A binder at this site on dUTP diphosphatase faced a mixed chemical problem: it had to cover aliphatic and aromatic side chains on a set of strands, satisfy exposed backbone groups, and accommodate charged residues and glycine-rich loops alongside them. The binder was a 123-residue nanobody, numbered sequentially here rather than by an antibody scheme. All structures and outcomes were computed, and none was tested experimentally.

Target sequence: MTQQAIRGFEVITKYQNEAINLPKRATHHAAGYDIEAAETVVLPSYWRLLITYFLKDMKQWIFQHPMESKSKEAIKVETLMKPTLIPTGLKAYMQEDEYLQIINRSSNPLKRFLSIPNSVGIIDQDYYNNEANEGHIYVQMINFGLNDQTIQKGERIAQGIFTKFLKTDQDTGGEKQRTGGFGSSNSELSGG

Starting nanobody: QVQLVESGGGLVQAGGSLRLSCAASGSITNNGPKGWYRQAPGKERELVAAISSSGNANYADSVKGRFTISRDNAKNTVYLQMNSLKPEDTAVYYCNFEDVYYTSGRQIAYGYWGKGTPVTVSS

The predicted pose of the binder on its target:
Amino acid sequence: MTQQAIRGFEVITKYQNEAINLPKRATHHAAGYDIEAAETVVLPSYWRLLITYFLKDMKQWIFQHPMESKSKEAIKVETLMKPTLIPTGLKAYMQEDEYLQIINRSSNPLKRFLSIPNSVGIIDQDYYNNEANEGHIYVQMINFGLNDQTIQKGERIAQGIFTKFLKTDQDTGGEKQRTGGFGSSNSELSGG
Amino acid sequence: QVQLVESGGGLVQAGGSLRLSCAASGSITNNGPKGWYRQAPGKERELVAAISSSGNANYADSVKGRFTISRDNAKNTVYLQMNSLKPEDTAVYYCNFEDVYYTSGRQIAYGYWGKGTPVTVSS
């Protein structure tokens, strides 16, 4: 077995004592690595939030009465469109011409009505060990089911596929290097 | 621009207590963990405590049972209750907020740090 490390998953420092499982392929020929949730997370129902907003709006219109929301502010449209980010406790390293594609599990949309916004997530090669968060990978999810759902720690939530990408002949857009530092904010995105 | 402001540090006698606070100005997502680090003179900065967006807290072994971290997302604030302080807890304490976004399907991270608040524990 070679000791050349060109591609893989590692547990981030903050989760070293959390019994995080490294992703594995489910079957011998599976292309994707199963990614687990690092913590128990509640996914609010999109429809429950929408209905709550609509009922508040209708009640306010009829009675000219400020909405008395449950324990929080009135639900806003931005909240309805905001996915939940699920921590994985993982980071991934890969070659410079690769990225990690995060995709849904087949059972999520069929059985649970869970969707990954933008269809796929992209983890750029230079995200690994970044100074902001060590390269911690999150999976974003919207729950289109009728009820809130809870993702349990250790539950499989997505799959990751390492993928190559190609560059154009006159590729001038990737000259910035992602940086971060102690006592400063990272305010720029490099081409990825 | 996000800025973090620490407060609550100072001088205290051994066995005493302090409560550190760190509040963010500006817009943050609250999707990432918030935490406290410390750096004593001549030593490397070390993690003291961190709390995830789900409320899962972890602590350095040297402070377990004495320190408690909590967060208040409505105020964009993290707290560190430090009890039973020892002289070896003397350090500059820094708060750290991590933010993460998906933008155009890409995951992007930002890290924010406070300027530090000194804590001195006398014998």
């Amino acid at each position: 077995m070679t000791q050349q490390a060109i591609r893989g998953f590692e547990v981030i420092t903050k989760y070293q004592n959390e019994a995080i499982n490294l992703p594995k392929r489910a079957t011998h020929h599976a292309a994707g690595y199963d990614i687990e949730a690092a913590e128990t997370v509640v996914l609010p129902s999109y429809w429950r939030l929408l209905i709550t907003y609509f009922l508040k709006d209708m009640k306010q219109w009829i009675f000219q009465h400020p909405m008395e929301s449950k324990s929080k502010e009135a639900i806003k449209v931005e909240t309805l469109m905001k996915p939940t980010l699920i921590p994985t406790g993982l980071k991934a390293y890969m070659q410079e011409d690769e990225y990690l594609q995060i995709i849904n599990r087949s059972s999520n949309p069929l059985k649970r009505f869970l969707s990954i916004p933008n269809s796929v997530g992209i983890i750029d090669q230079d995200y690994y060990n970044n100074e902001a968060n060590e390269g911690h990978i999150y999976v974003q999810m919207i729950n289109f089911g009728l009820n809130d759902q809870t993702i349990q720690k250790g539950e499989r939530i997505a799959q990751g596929i390492f993928t190559k990408f190609l560059k154009t002949d006159q590729d001038t857009g990737g000259e910035k290097q992602r940086t971060g530092g102690f006592g400063s904010s990272n305010s720029e995105l490099s081409g990825g | 621009q996000v800025q973090l402001v620490e407060s609550g540090g100072g001088l205290v006698q051994a066995g005493g207590s302090l409560r550190l606070s760190c509040a963010a100005s500006g817009s943050i997502t609250n999707n990432g963990p918030k935490g406290w680090y410390r750096q004593a003179p001549g030593k490397e900065r070390e993690l003291v405590a961190a709390i995830s967006s789900s409320g899962n807290a972890n602590y350095a072994d040297s402070v377990k049972g004495r320190f408690t971290i909590s967060r208040d997302n409505a105020k964009n604030t993290v707290y560190l209750q430090m009890n039973s302080l020892k002289p070896e807890d003397t350090a500059v304490y820094y708060c750290n907020f991590e933010d993460v976004y998906y933008t155009s399907g890409r995951q992007i991270a930002y890290g924010y740090w406070g300027k530090g608040t000194p804590v001195t524990v006398s014998s």

In the starting model, binder G105 and Q107 in CDR3 paired with the backbone of target I122, and binder R106 formed a salt bridge with target D124. CDR1 reached target L85, and CDR2 reached target E39. Each round changed the baseline, the best design up to that point, and was compared with it.

Round 1 tested S54A in CDR2, where the serine hydrogen-bonded to target E39. The change was predicted to leave binding as it was, and the baseline stood. Alanine only grazed target E39, T40 and V41, suggesting that the lost hydrogen bond had contributed little.

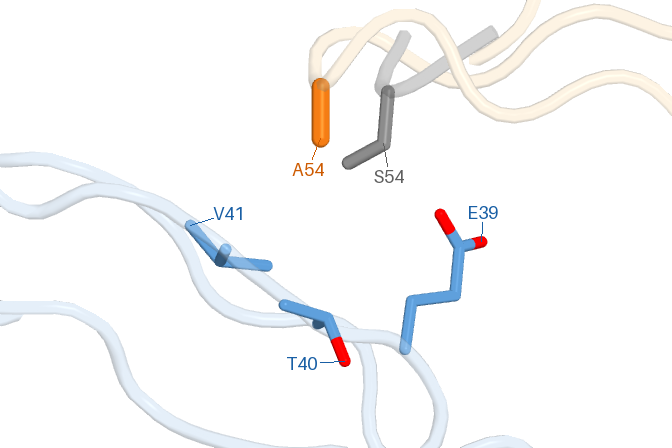
S54A beside target E39, T40 and V41, with the old side chain in gray, the new one in orange and target residues in blue. Dashes in these pictures mark polar contacts in a single prediction; the description keeps to bonds found in a majority of the models.

Round 2 tested G111F in CDR3, where the glycine lightly brushed target A132, S184 and S185. The modelled complex was likely looser than the baseline, and the change was dropped. Phenylalanine lay against target E131 and A132, while binder N56 and E98 gained contacts elsewhere. A rigid, nonpolar ring may have suited this polar loop poorly.

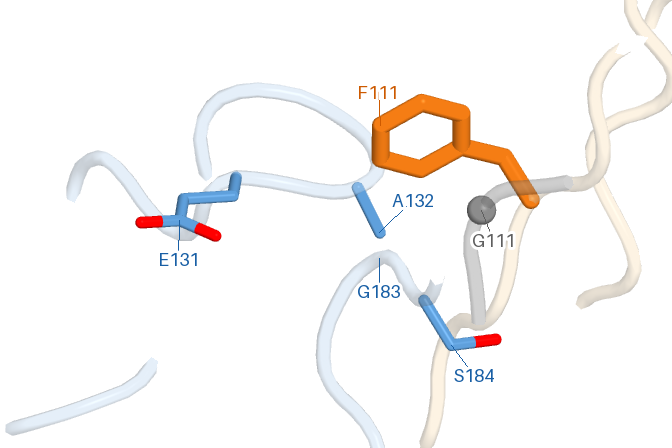
G111F with target E131, A132, G183 and S184.

Round 3 tested G111K, replacing the same lightly engaged glycine. Lysine was predicted to help binding and entered the baseline. It rested against target A132, hydrogen-bonded to that residue's backbone, and made a main-chain hydrogen bond with target G183. The pose shifted, and binder Y102 left target L85. A flexible chain with a positively charged donor at its tip probably matched the loop's backbone oxygens and nearby acidity better than a ring did.

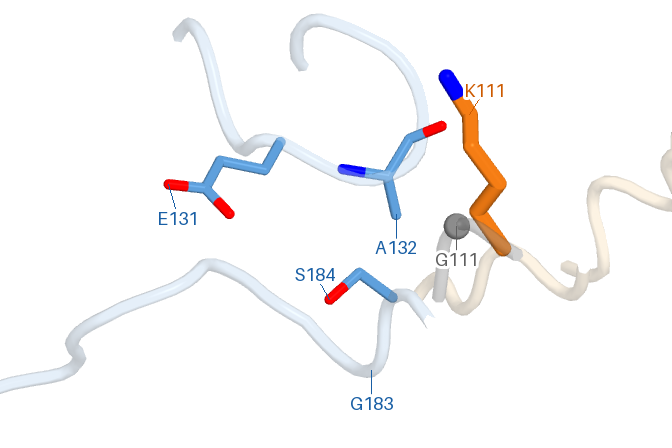
G111K with target E131, A132, G183 and S184.

Round 4 tested Y102F in CDR3. The tyrosine contacted target G121 and Q140 and hydrogen-bonded to the backbone of target Y138. Computed binding was essentially unchanged, and the baseline stood. Phenylalanine lost that bond but lay against target L85 and Q140. Binder I28 gained a backbone hydrogen bond to target K82, while binder Q107 lost its bond to target Y127 and its contact with I137. These gains and losses may have cancelled.

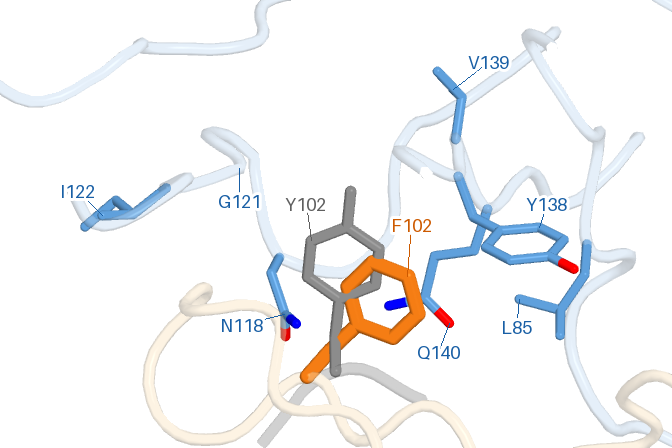
Y102F with target L85, G121, Y138 and Q140.

Round 5 combined I28D+Y102W+Y110L+K111W. In CDR1, I28 had skimmed target K82. In CDR3, Y102 had met target G121, Y138 and Q140, Y110 had covered target F182 and G183, and K111 had bonded to target A132 and G183. The predicted complex was much looser than the baseline, and the set was discarded. In a shifted pose, D28 had no lasting partner, and W102 spread across target L85, N118, Y138 and Q140. L110 only grazed target A132, while W111 kept the A132 bond but lost G183. Release of the target's F182–G183 loop may have contributed, but no single change could be blamed.

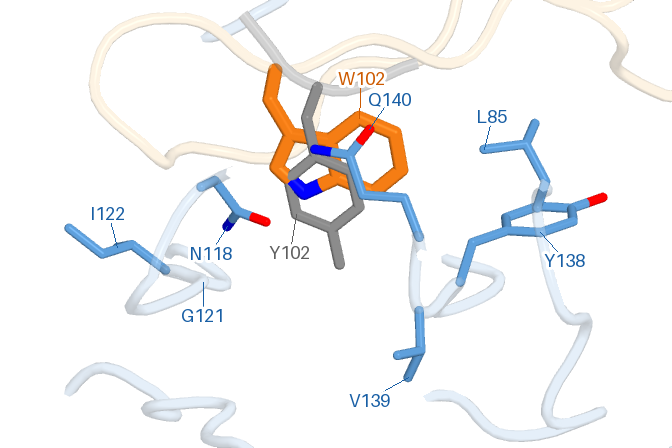
Y102W with target L85, N118, Y138 and Q140.

Round 6 tested I108L in CDR3, where the isoleucine rested on target F182. The change was predicted to be binding-neutral and was not kept. The pose moved, and leucine met target R178 and L189 instead. Binder I28, S53 and E98 gained hydrogen bonds, but E98 lost its salt bridge to target K14, and binder Y102 and Q107 shed some packing. The isomer apparently exchanged one set of contacts for a comparable one.

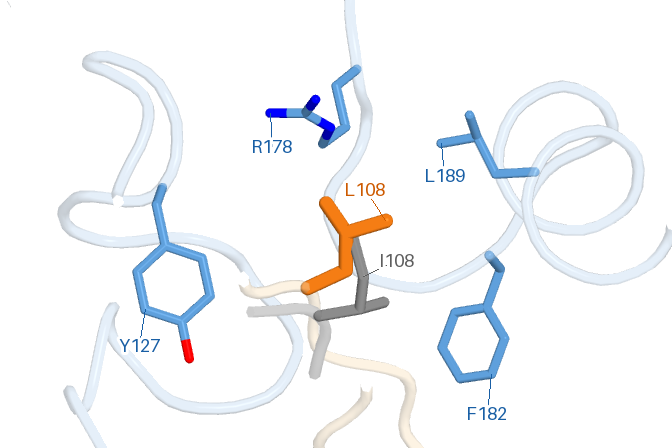
I108L with target Y127, R178, F182 and L189.

Round 7 tested G32L in CDR1, where the glycine made only glancing contact with target Y138. The change was predicted to weaken binding greatly and was rejected. Leucine pressed against target L85 and Y138, but the pose shifted and binder N56 lost its hydrogen bond to target E39. Despite the hydrophobic match, the loop may have needed glycine's small size or backbone freedom.

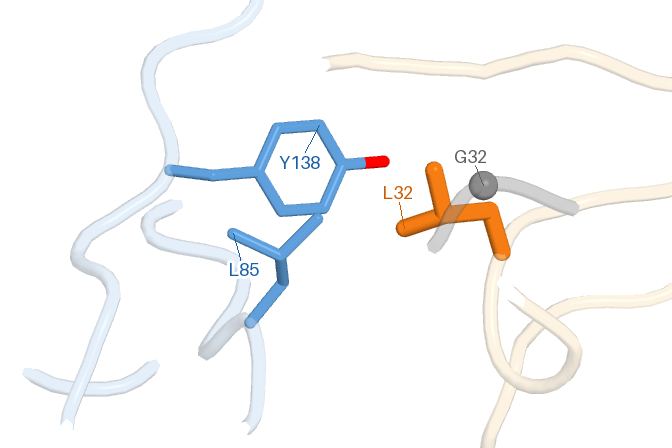
G32L with target L85 and Y138.

Round 8 tested K111R, replacing the lysine that bonded to target A132 and G183. The modelled complex was likely no different from the baseline, so lysine stayed. Arginine preserved both bonds, although it brought its charge close to that of target K14. Either long, basic side chain seemed able to serve here.

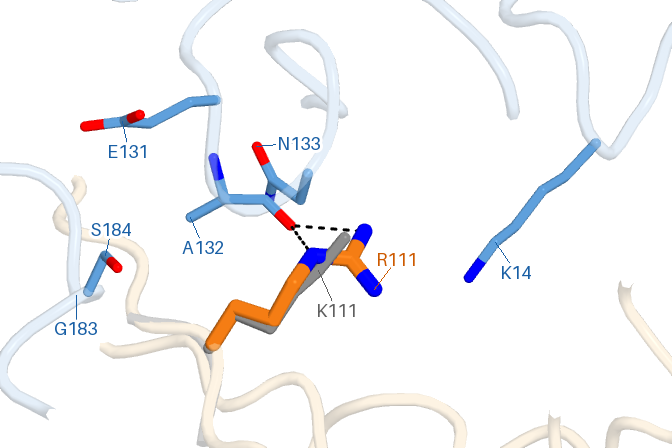
K111R with target K14, E131, A132 and G183.

Round 9 combined N58D+Y102F+T103E+S104G. N58 in CDR2 and T103 in CDR3 had no lasting target contacts, S104 brushed target N118, and Y102 met target G121, Y138 and Q140. The set was predicted to help binding and became the baseline. D58 lay marginally against target K14, E103 remained unengaged, F102 contacted target L85 and Q140, and G104 skimmed target N118, V120 and I122. Binder S53 gained a bond to the target L85 backbone, binder E98 traded target K14 for N133, and binder Q107 lost its Y127 bond and I137 contact. Y102F alone had been neutral, and these contacts did not reveal the source of the gain.

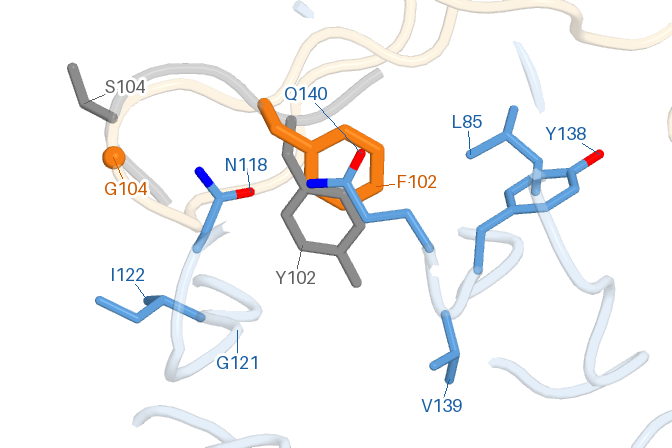
Y102F and S104G with target L85, N118, I122 and Q140.

Round 10 tested S54G, removing a serine that now both bonded to target E39 and touched V41. The change was predicted to leave binding as it was and was not adopted. Glycine kept only faint contact with target E39, T40 and V41. As with alanine, the hydroxyl appeared dispensable, perhaps because other CDR2 residues also served E39.

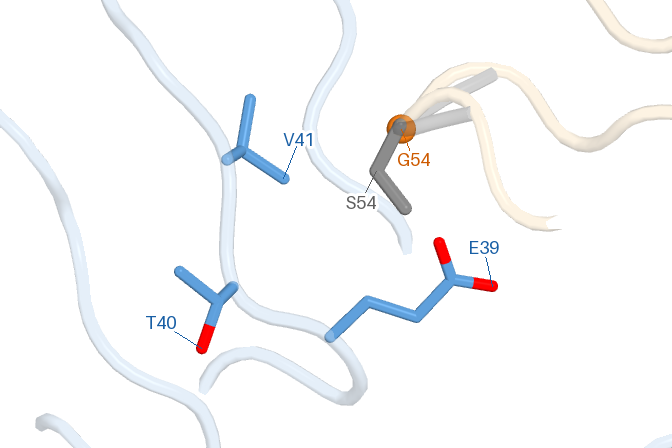
S54G with target E39, T40 and V41.

Round 11 tested E98D at the base of CDR3, where the glutamate lay against target N133 and hydrogen-bonded to it. The computed complex was likely as tight as the baseline, which was retained. The shorter acid only brushed target A132, and binder V100 lost contact with target L85. The N133 bond therefore seemed to matter little.

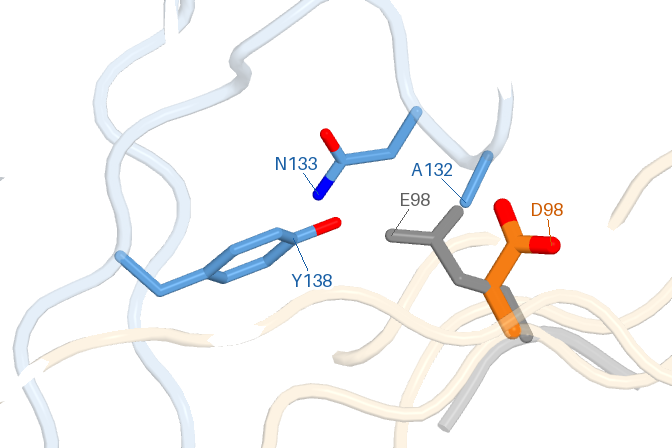
E98D with target A132, N133 and Y138.

Round 12 tested Y110I in CDR3, where the tyrosine by now only grazed target A132. The change was binding-neutral in the prediction and was not kept. Isoleucine was equally peripheral, which probably explained the tolerance. Binder Q107 regained its Y127 bond and I137 contact on the target, while binder R106 lost its packing against target D124.

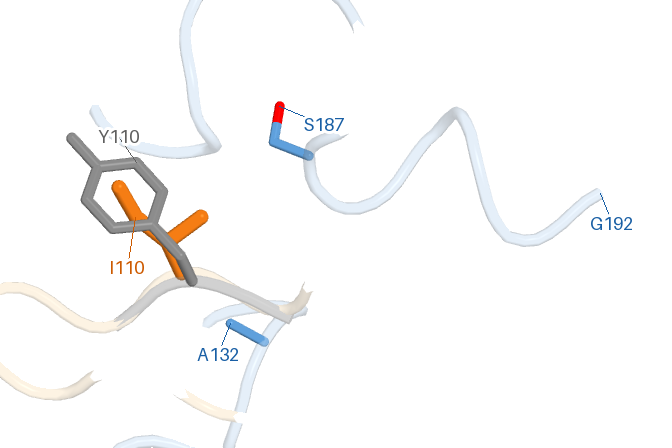
Y110I with target A132, S187 and G192.

Round 13 tested N30S in CDR1, where the asparagine rested against target L85. The change was predicted to strengthen binding and joined the baseline. Serine kept the L85 contact, and binder framework residue N76 gained a hydrogen bond to target K82. The smaller side chain may have let this edge of the nanobody settle more favorably.

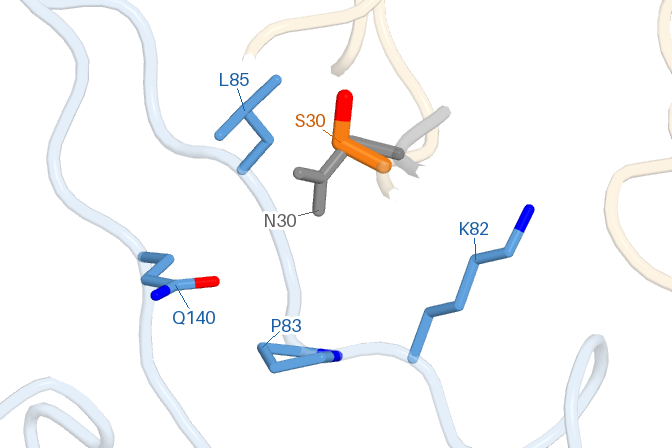
N30S with target K82, P83, L85 and Q140.

Round 14 tested E98P, replacing the glutamate that bonded to target N133. The complex was predicted to be far looser than the baseline, and the change was discarded. No reliable binding arrangement emerged, so contacts could not be assigned. Because aspartate had given up the N133 bond without penalty, the likelier cause was proline's constrained backbone and missing amide hydrogen disturbing the base of CDR3.

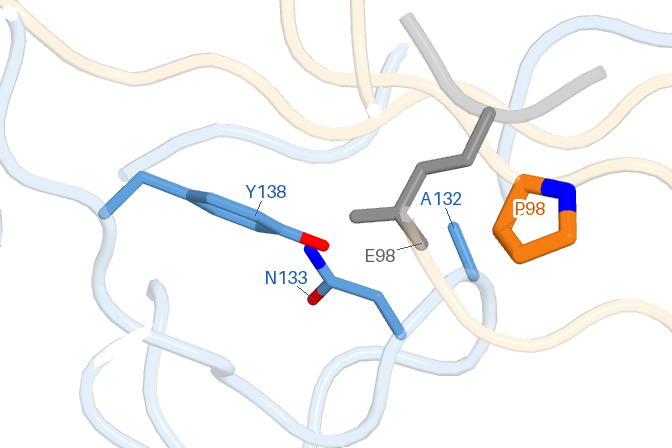
E98P with target A132, N133 and Y138.

Round 15 tested S30K, replacing the serine that lay against target L85. Lysine was predicted to hinder binding severely and was rejected. It reached the backbone of target L80 in a shifted pose. Binder S27, T29 and N31 found new contacts, but binder I28 lost its bond to target K82 and binder S53 left target L85 entirely. A long cation near target K82 may have displaced a loop that fitted best with a small residue here.

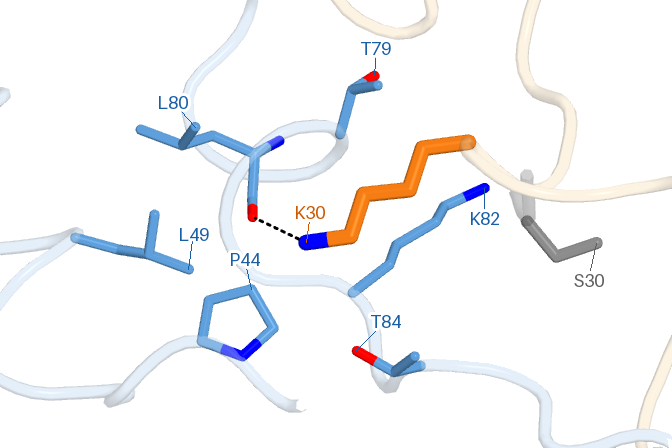
S30K with target T79, L80, K82 and T84, with the old binder laid onto the new pose.

Round 16 tested P33S in CDR1, where the proline sat against target Y138. The change was predicted to leave binding unaltered, and proline stayed. Serine made only slight contact with Y138, but binder E98 now touched that tyrosine and hydrogen-bonded to it, possibly compensating.

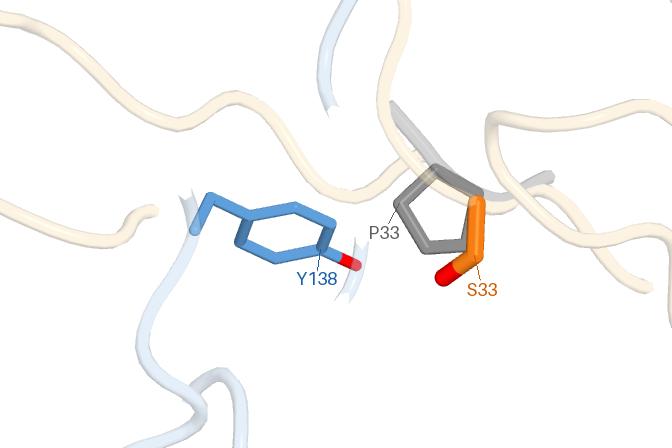
P33S with target Y138.

The best design overall was that of round 13, carrying N30S+N58D+Y102F+T103E+S104G+G111K. It was predicted to bind far better than the starting nanobody, with a confidently modelled interface.

Final nanobody: QVQLVESGGGLVQAGGSLRLSCAASGSITSNGPKGWYRQAPGKERELVAAISSSGNADYADSVKGRFTISRDNAKNTVYLQMNSLKPEDTAVYYCNFEDVYFEGGRQIAYKYWGKGTPVTVSS

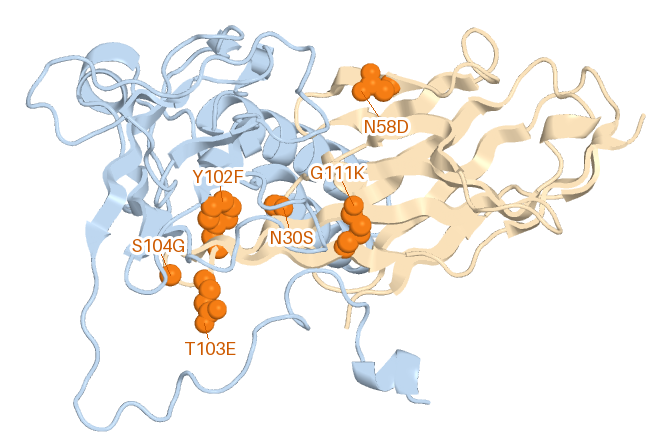
The final complex, with the target in pale blue, the binder in pale orange and side chains that differ from the start as orange spheres.

Taken together, the predictions favored a CDR3 that paired with the target I122 backbone through binder G105 and Q107, with Q107 also lying among target I123, Y127 and Y138 and binder R106 meeting target D124. These residues were never varied, so their importance was inferred from their persistent contacts. Target L85, Y138 and Q140 were covered by binder P33, V100 and an aromatic ring at 102, for which phenylalanine and tyrosine both served. The target A132 loop favored lysine or arginine at binder position 111, and the surface around target K82 and L85 favored a small polar residue at binder position 30. Binder positions 33, 54, 108 and 110 tolerated the small or aliphatic replacements tried, and position 98 accepted either acid. The predictions disfavored phenylalanine at 111, leucine in place of binder G32, lysine at 30 and proline at 98. Added contacts did not by themselves improve predicted binding, and the largest losses came with a displaced or uncertain pose.